# Design review: a nanobody against a Halapricum BsuPI domain protein

The starting design is a 124-residue nanobody that sits against strands of its target, an intracellular proteinase inhibitor BsuPI domain-containing protein from Halapricum. All structures and binding effects here are computed, not measured, and may be mistaken.

Target: MATRRSRDMTLDCTLSVEQADGELSITLTATNTGSEPVELTFSDGQTIEAVAEHGSQEIWRYSEGRMFTQALRTERLAPDERLVESVTWSQPPAGGYDVRAWLCANGVDCGATAAVSP

Starting nanobody: DVQLVESGGGLVHPGGSLRLSCAASGRTSSIRQMGWFRQAPGKDREFVAAIRRSSGSTYYADSVQGRFTISRDNDKNSVYLQMNSLKPEDTAVYYCAARDYVSFSFDEGLFLYWGRGTQVTVSS

A model of the two together, with the target as the first chain:
Amino acid sequence: MATRRSRDMTLDCTLSVEQADGELSITLTATNTGSEPVELTFSDGQTIEAVAEHGSQEIWRYSEGRMFTQALRTERLAPDERLVESVTWSQPPAGGYDVRAWLCANGVDCGATAAVSP
Amino acid sequence: DVQLVESGGGLVHPGGSLRLSCAASGRTSSIRQMGWFRQAPGKDREFVAAIRRSSGSTYYADSVQGRFTISRDNDKNSVYLQMNSLKPEDTAVYYCAARDYVSFSFDEGLFLYWGRGTQVTVSS
Repeated sequence: MATRRSRDMTLDCTLSVEQADGELSITLTATNTGSEPVELTFSDGQTIEAVAEHGSQEIWRYSEGRMFTQALRTERLAPDERLVESVTWSQPPAGGYDVRAWLCANGVDCGATAAVSP
Repeated sequence: DVQLVESGGGLVHPGGSLRLSCAASGRTSSIRQMGWFRQAPGKDREFVAAIRRSSGSTYYADSVQGRFTISRDNDKNSVYLQMNSLKPEDTAVYYCAARDYVSFSFDEGLFLYWGRGTQVTVSS
């Protein structure tokens, strides 16, 4: 597991990547490590974003070619609750990549990076 | 360990109503989301509805939105599915499911605990 922790003091964000059947499953886990509820506001139906980069070049983005509902959503994450979301990168080209993923919540800096070699 | 037991299934005419119940037992303090899936003969199991234990936020498949209502009773570690305006297409085995985290993704593989199911038949 390779992670870079969020700078948001109340959320701990980690990333795991699993490879199976020619796909990468990219899972972001956001944990409220604080003592008070965290309010998460999403501008649309997209909860997380993920990108894959080779060197400095973005070669894949989860949201590319996808449509999301345009509904504002507000959710509260209680102390010690985890929000877990996964996206899939189908048929990734062989090579070494840095995968970055983050929570699409407004005003929240919660993301992580993992190195992968499909 | 968590056990889930469904009840309330049966036979109903189109346009009718049924209320399903699911009681959780065991290590229930870890449960964060509970919900319902269904499987019609010859089809894959599909998401129906889910509810968060803490906030009560609800989520519905498009096919049941406006007809089904999920609710919870945290003191009884139970969830309920009120099914109104039932159609023959709603005929399926309904399964209760639970997980110890929150997600807005409802693939069946993301749920940890499953009940045995209860049959709902909507027929003339």

Numbering is sequential along each chain. The nanobody's CDR3 runs along target residues 82 to 85, with V102 pairing backbone to backbone with R82 and V84. CDR2 meets the target's acidic E75 and E81, and R32 of CDR1 rests against E81. Edits are always to the nanobody, and each variant is compared with the parent sequence, the best design so far.

## 1. Positions 102 and 105

With V to S at position 102 and S to A at position 105, the variant underperforms badly in silico. S102 keeps the backbone pairing but trades nonpolar contact with target L83 for a hydrogen bond to E81. A105 cannot hydrogen-bond to target E85 as serine does. Either loss could matter.

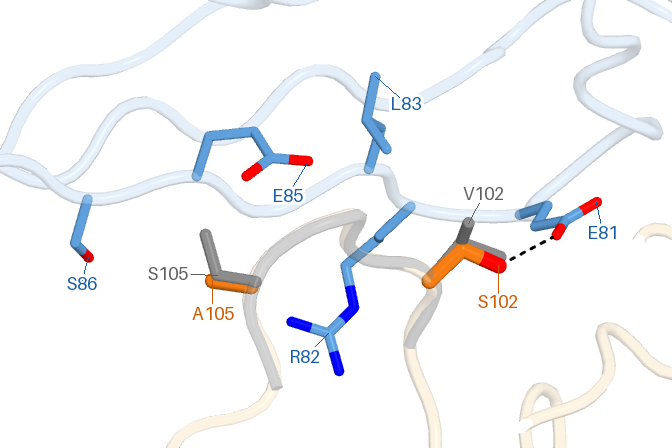
V to S at 102 and S to A at 105 near target E81, L83 and E85, with old side chains gray, new ones orange and target residues blue. In every panel, a dashed line is a polar contact in that particular model; the text goes by what most predictions agree on, which may be fewer bonds.

## 2. Positions 100 and 102

D to Y at position 100, with V to I at position 102, underperforms in silico. Isoleucine keeps valine's contacts and also reaches target L77. Tyrosine merely leans on target R82, so the loss of aspartate's salt bridge there is the likelier cost.

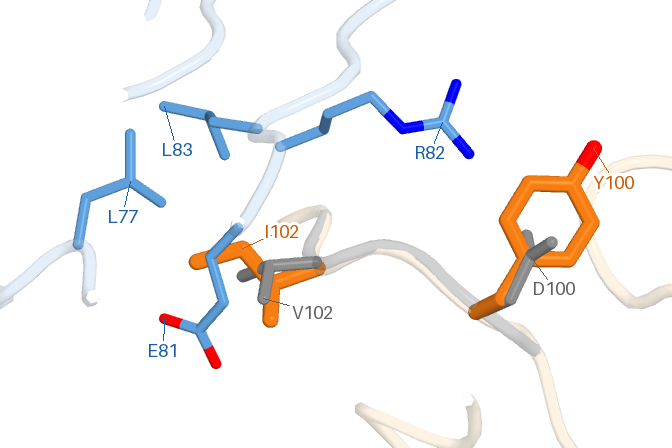
D to Y at 100 and V to I at 102, with target L77, R82 and L83.

## 3. Positions 100 and 105

Pairing D to Y at position 100 with S to G at position 105 underperforms by a wide margin in silico. The salt bridge to target R82 goes again, and glycine gives up the hydrogen bond to E85. Glycine may also loosen the loop.

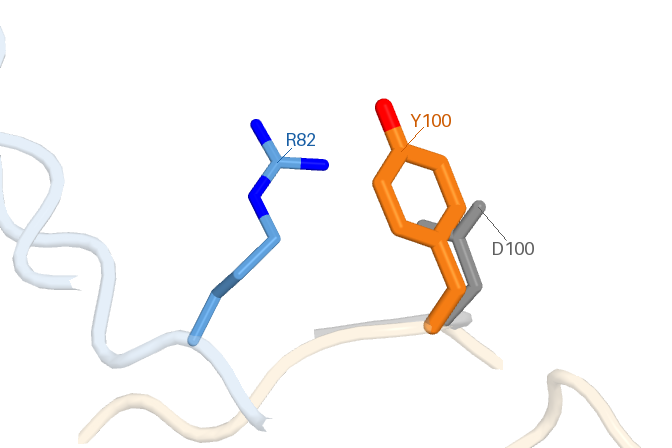
D to Y at 100, with target R82.

## 4. Positions 102 and 104

V to T at position 102 and F to W at position 104 together underperform severely in silico. No reliable binding pose emerges. Threonine may be too polar beside target L83, or tryptophan too bulky for phenylalanine's place among T47, E75, L83 and E85.

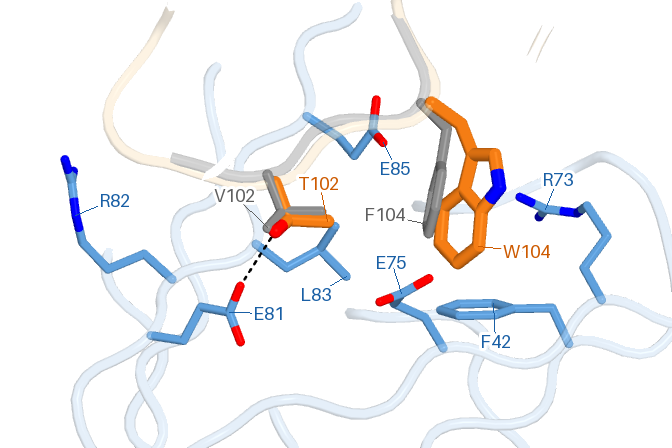
V to T at 102 and F to W at 104, with target F42, R73, L83 and E85.

## 5. Positions 103 and 104

The variant with S to N at position 103 and F to H at position 104 greatly underperforms in silico. Its placement is uncertain. The edits replace a compact hydroxyl bonded to target E85 and the V84 backbone, and a nonpolar ring that histidine may imitate poorly.

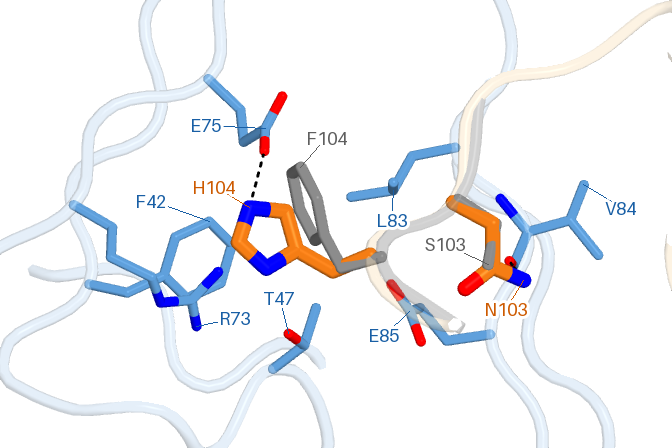
S to N at 103 and F to H at 104, with target T47, L83, V84 and E85.

## 6. Positions 32 and 105

R to H at position 32 plus S to N at position 105 underperforms in silico. Histidine still touches target E81, but probably offers it less positive charge. N105 only grazes target E85, losing serine's hydrogen bond, and nanobody F104 no longer rests against that glutamate.

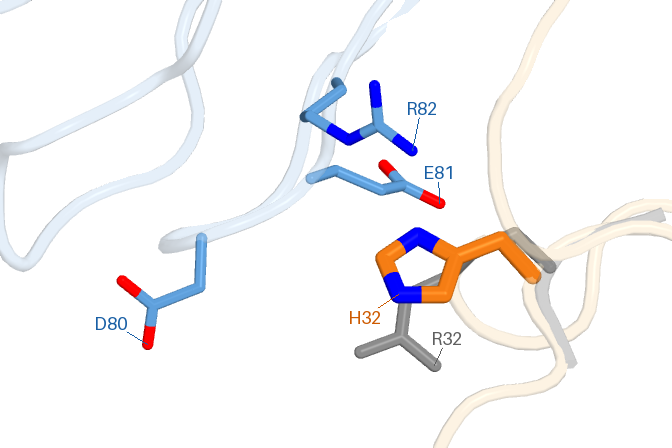
R to H at 32, with target D80, E81 and R82.

## 7. Positions 102 and 112

Combining V to P at position 102 with L to D at position 112 underperforms heavily in silico. The pose cannot be trusted. Proline lacks the backbone NH used in strand pairing, a plausible cause, although L112, with no stable target contact, may support the loop.

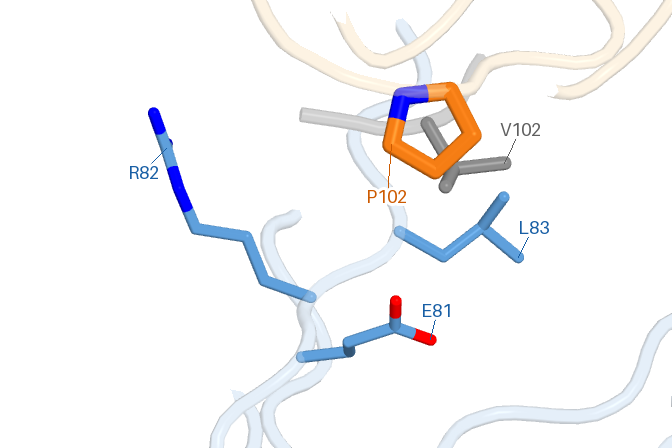
V to P at 102, with target E81, R82 and L83.

## 8. Positions 101 and 105

With Y to K at position 101 and S to N at position 105, the variant sharply underperforms in silico. It finds no dependable pose. The parent's tyrosine covers target R82 and V84, and lysine might repel that arginine. N105 may share the blame.

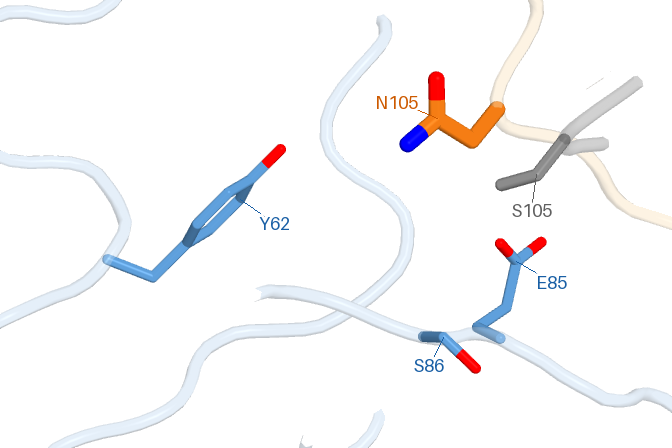
S to N at 105, with target Y62, E85 and S86.

## 9. Positions 32 and 52

R to I at position 32, alongside R to Y at position 52, underperforms in silico. I32 still touches target E81, while Y52 lies against E75 and hydrogen-bonds to E81 and the R76 backbone. R52's salt bridges to both glutamates vanish, though nanobody S55 gains a bond to E75 and F104 reaches R73. Removing both positive charges from an acidic patch may be too much.

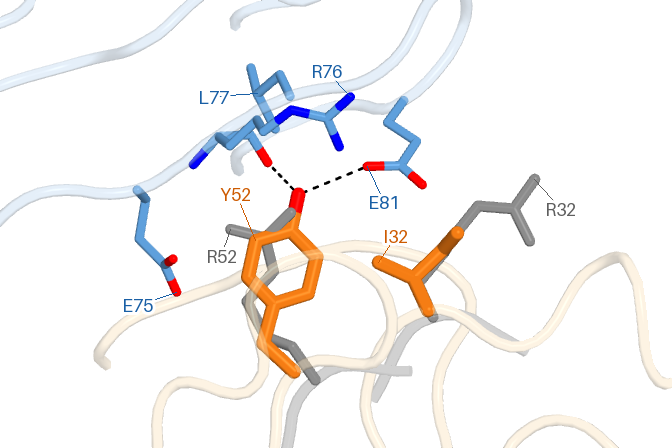
R to I at 32 and R to Y at 52, with target E75, R76 and E81.

## 10. Positions 52 and 105

R to N at position 52, alongside S to R at position 105, outperforms in silico and becomes the parent sequence. N52 and nanobody S55 now hydrogen-bond to target E75, replacing R52's salt bridges and its bond to R76. R105 bonds to the target's S86 backbone instead of E85. Neither edit can be credited alone, but the lost interactions appear replaceable.

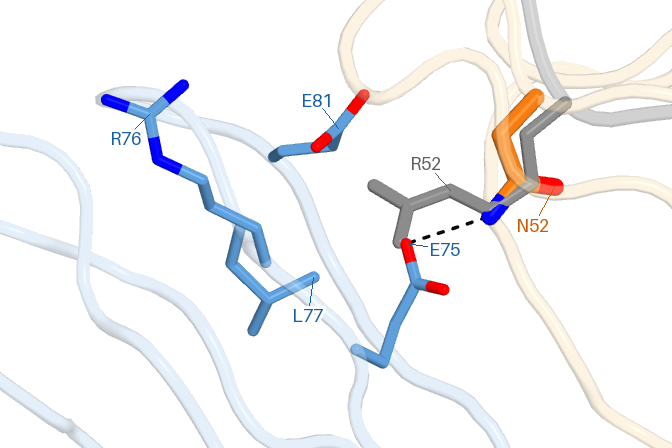
R to N at 52, with target E75, R76 and E81.

## 11. Position 54

On its own, S to V at position 54 underperforms in silico. Both residues only brush target A78 and E81, so contacts do not explain the result. A hydroxyl may simply suit this CDR2 position better.

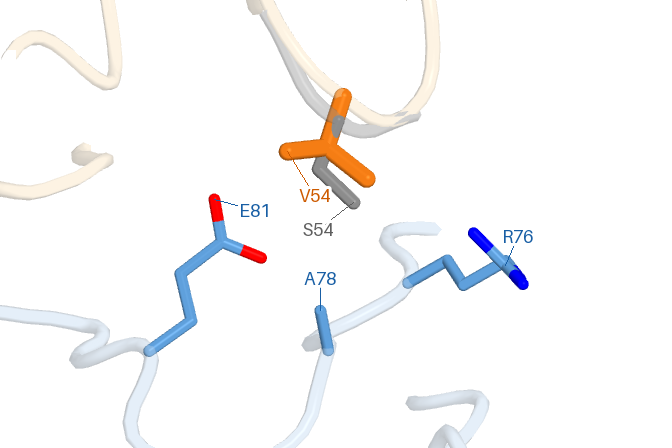
S to V at 54, with target R76, A78 and E81.

## 12. Positions 100 and 104

D to H at position 100 with F to L at position 104 underperforms drastically in silico. The pose becomes unreliable. Histidine removes the negative partner of target R82, and leucine may not fill the ring's space among F42, T47, R73, L83 and E85.

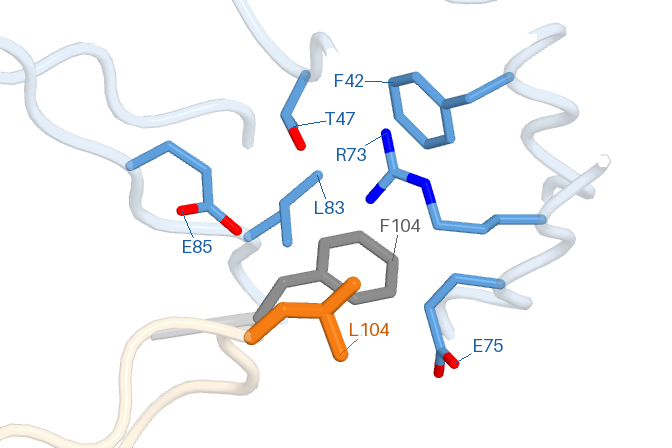
F to L at 104, laid onto the parent's pose, with target F42, T47, R73 and L83.

## 13. Position 33

The single edit Q to T at position 33 outperforms in silico and is carried forward. Neither side chain holds a lasting target contact, but nanobody V102 gains contact with target E75 and L77. The effect is probably indirect, perhaps through how CDR3 settles.

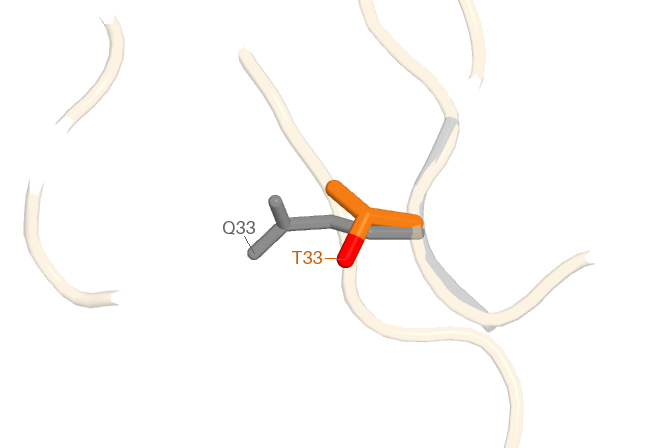
Q to T at 33, with no target residue near enough to draw.

## 14. Positions 105 and 110

With R to Q at position 105 and L to Q at position 110, the variant outperforms in silico and becomes the parent sequence. Q105 keeps the bond to the target's S86 backbone and also nestles against E85 and S86. Position 110 has no consistent target contact either way. The closer fit at 105 may help, but it is not tested separately.

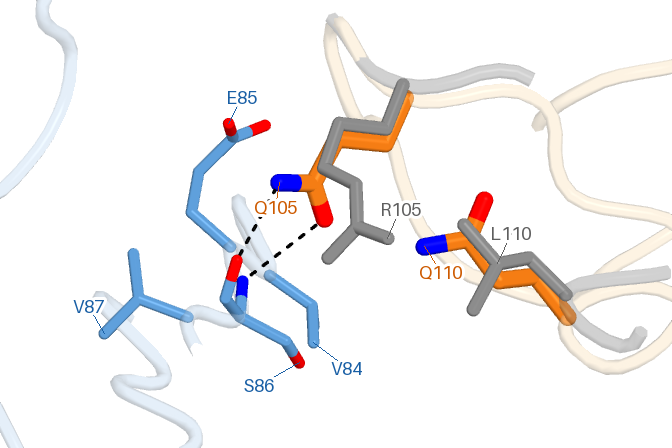
R to Q at 105 and L to Q at 110, with target E85 and S86.

## 15. Positions 100 and 101

D to M at position 100 and Y to G at position 101 underperform steeply in silico. No convincing pose remains. The pair removes both the charge that meets target R82 and the ring that covers R82 and V84.

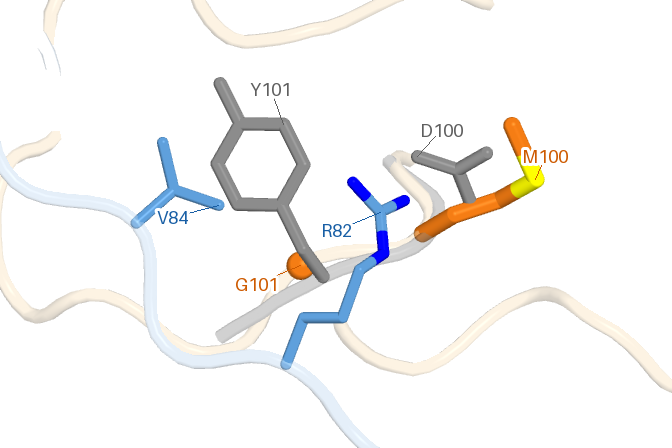
D to M at 100 and Y to G at 101, laid onto the parent's pose, with target R82 and V84.

## 16. Position 102

V to D at position 102 is an edit that greatly underperforms in silico. Backbone pairing survives, but contact with target L83 is lost and a negative charge sits near E75 and E81. Repulsion and poorer packing probably both contribute.

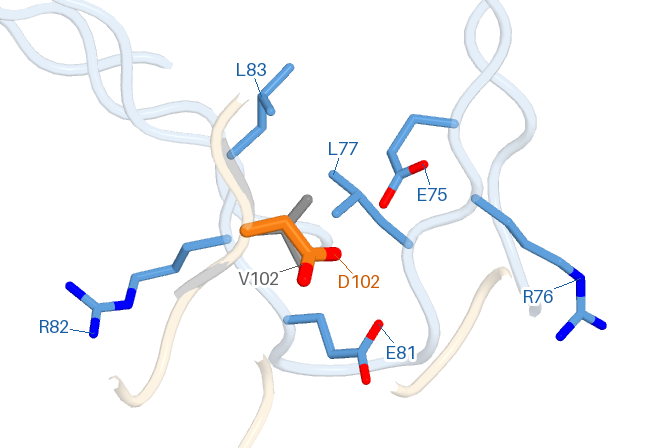
V to D at 102, with target E75, E81 and L83.

## 17. Positions 55 and 101

S to G at position 55 with Y to F at position 101 underperforms in silico. Phenylalanine still covers target R82 and V84, but glycine drops the hydrogen bond to E75, and nanobody D100 loses its backbone bond to R82. Either missing hydroxyl could be responsible.

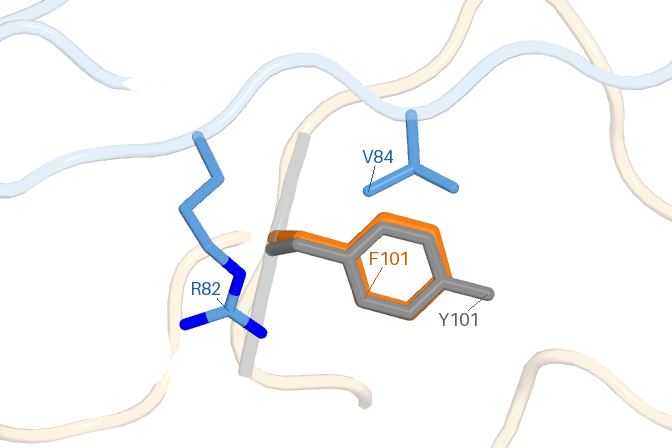
Y to F at 101, with target R82 and V84.

## The resulting design

The best design is variant 14, which carries T33, N52, Q105 and Q110. It far outperforms the start in silico, with a confidently predicted interface.

Final nanobody: DVQLVESGGGLVHPGGSLRLSCAASGRTSSIRTMGWFRQAPGKDREFVAAINRSSGSTYYADSVQGRFTISRDNDKNSVYLQMNSLKPEDTAVYYCAARDYVSFQFDEGQFLYWGRGTQVTVSS

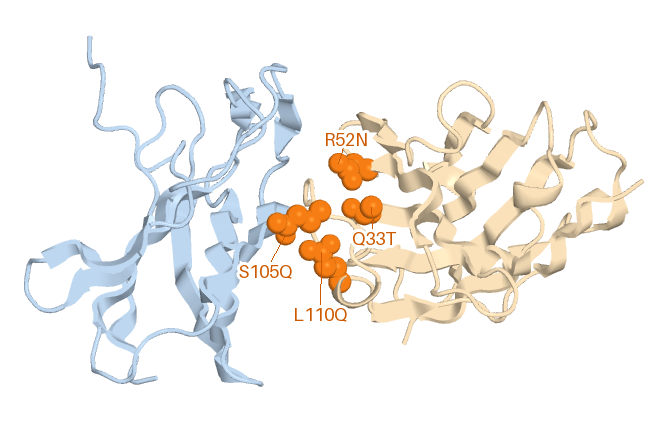
The final complex, with the target pale blue, the nanobody pale orange and side chains that differ from the start as orange spheres.

## What the target wants

The predictions favor a CDR3 that pairs with the target's backbone at R82 and V84. Along it, they favor acidic D100 against R82, aromatic Y101 over R82 and V84, and nonpolar V102 against L83. Small, polar S103 bonds to V84 and E85, F104 fills the site bounded by F42, T47, R73, E75, L83 and E85, and Q105 reaches the S86 backbone.

At the target's acidic patch, they favor neutral hydrogen-bond donors around E75 (nanobody N52, S55, S57 and Y59), with S54 and positively charged R32 meeting E81. Threonine at position 33 seems to help from behind the interface.

The clearest things to avoid are aspartate at 102 and valine at 54, each tested alone. Paired edits also argue, less directly, against proline or polar residues at 102, losing the charge at 32 or 100, losing the ring at 101, replacing F104, and alanine, glycine or asparagine at 105.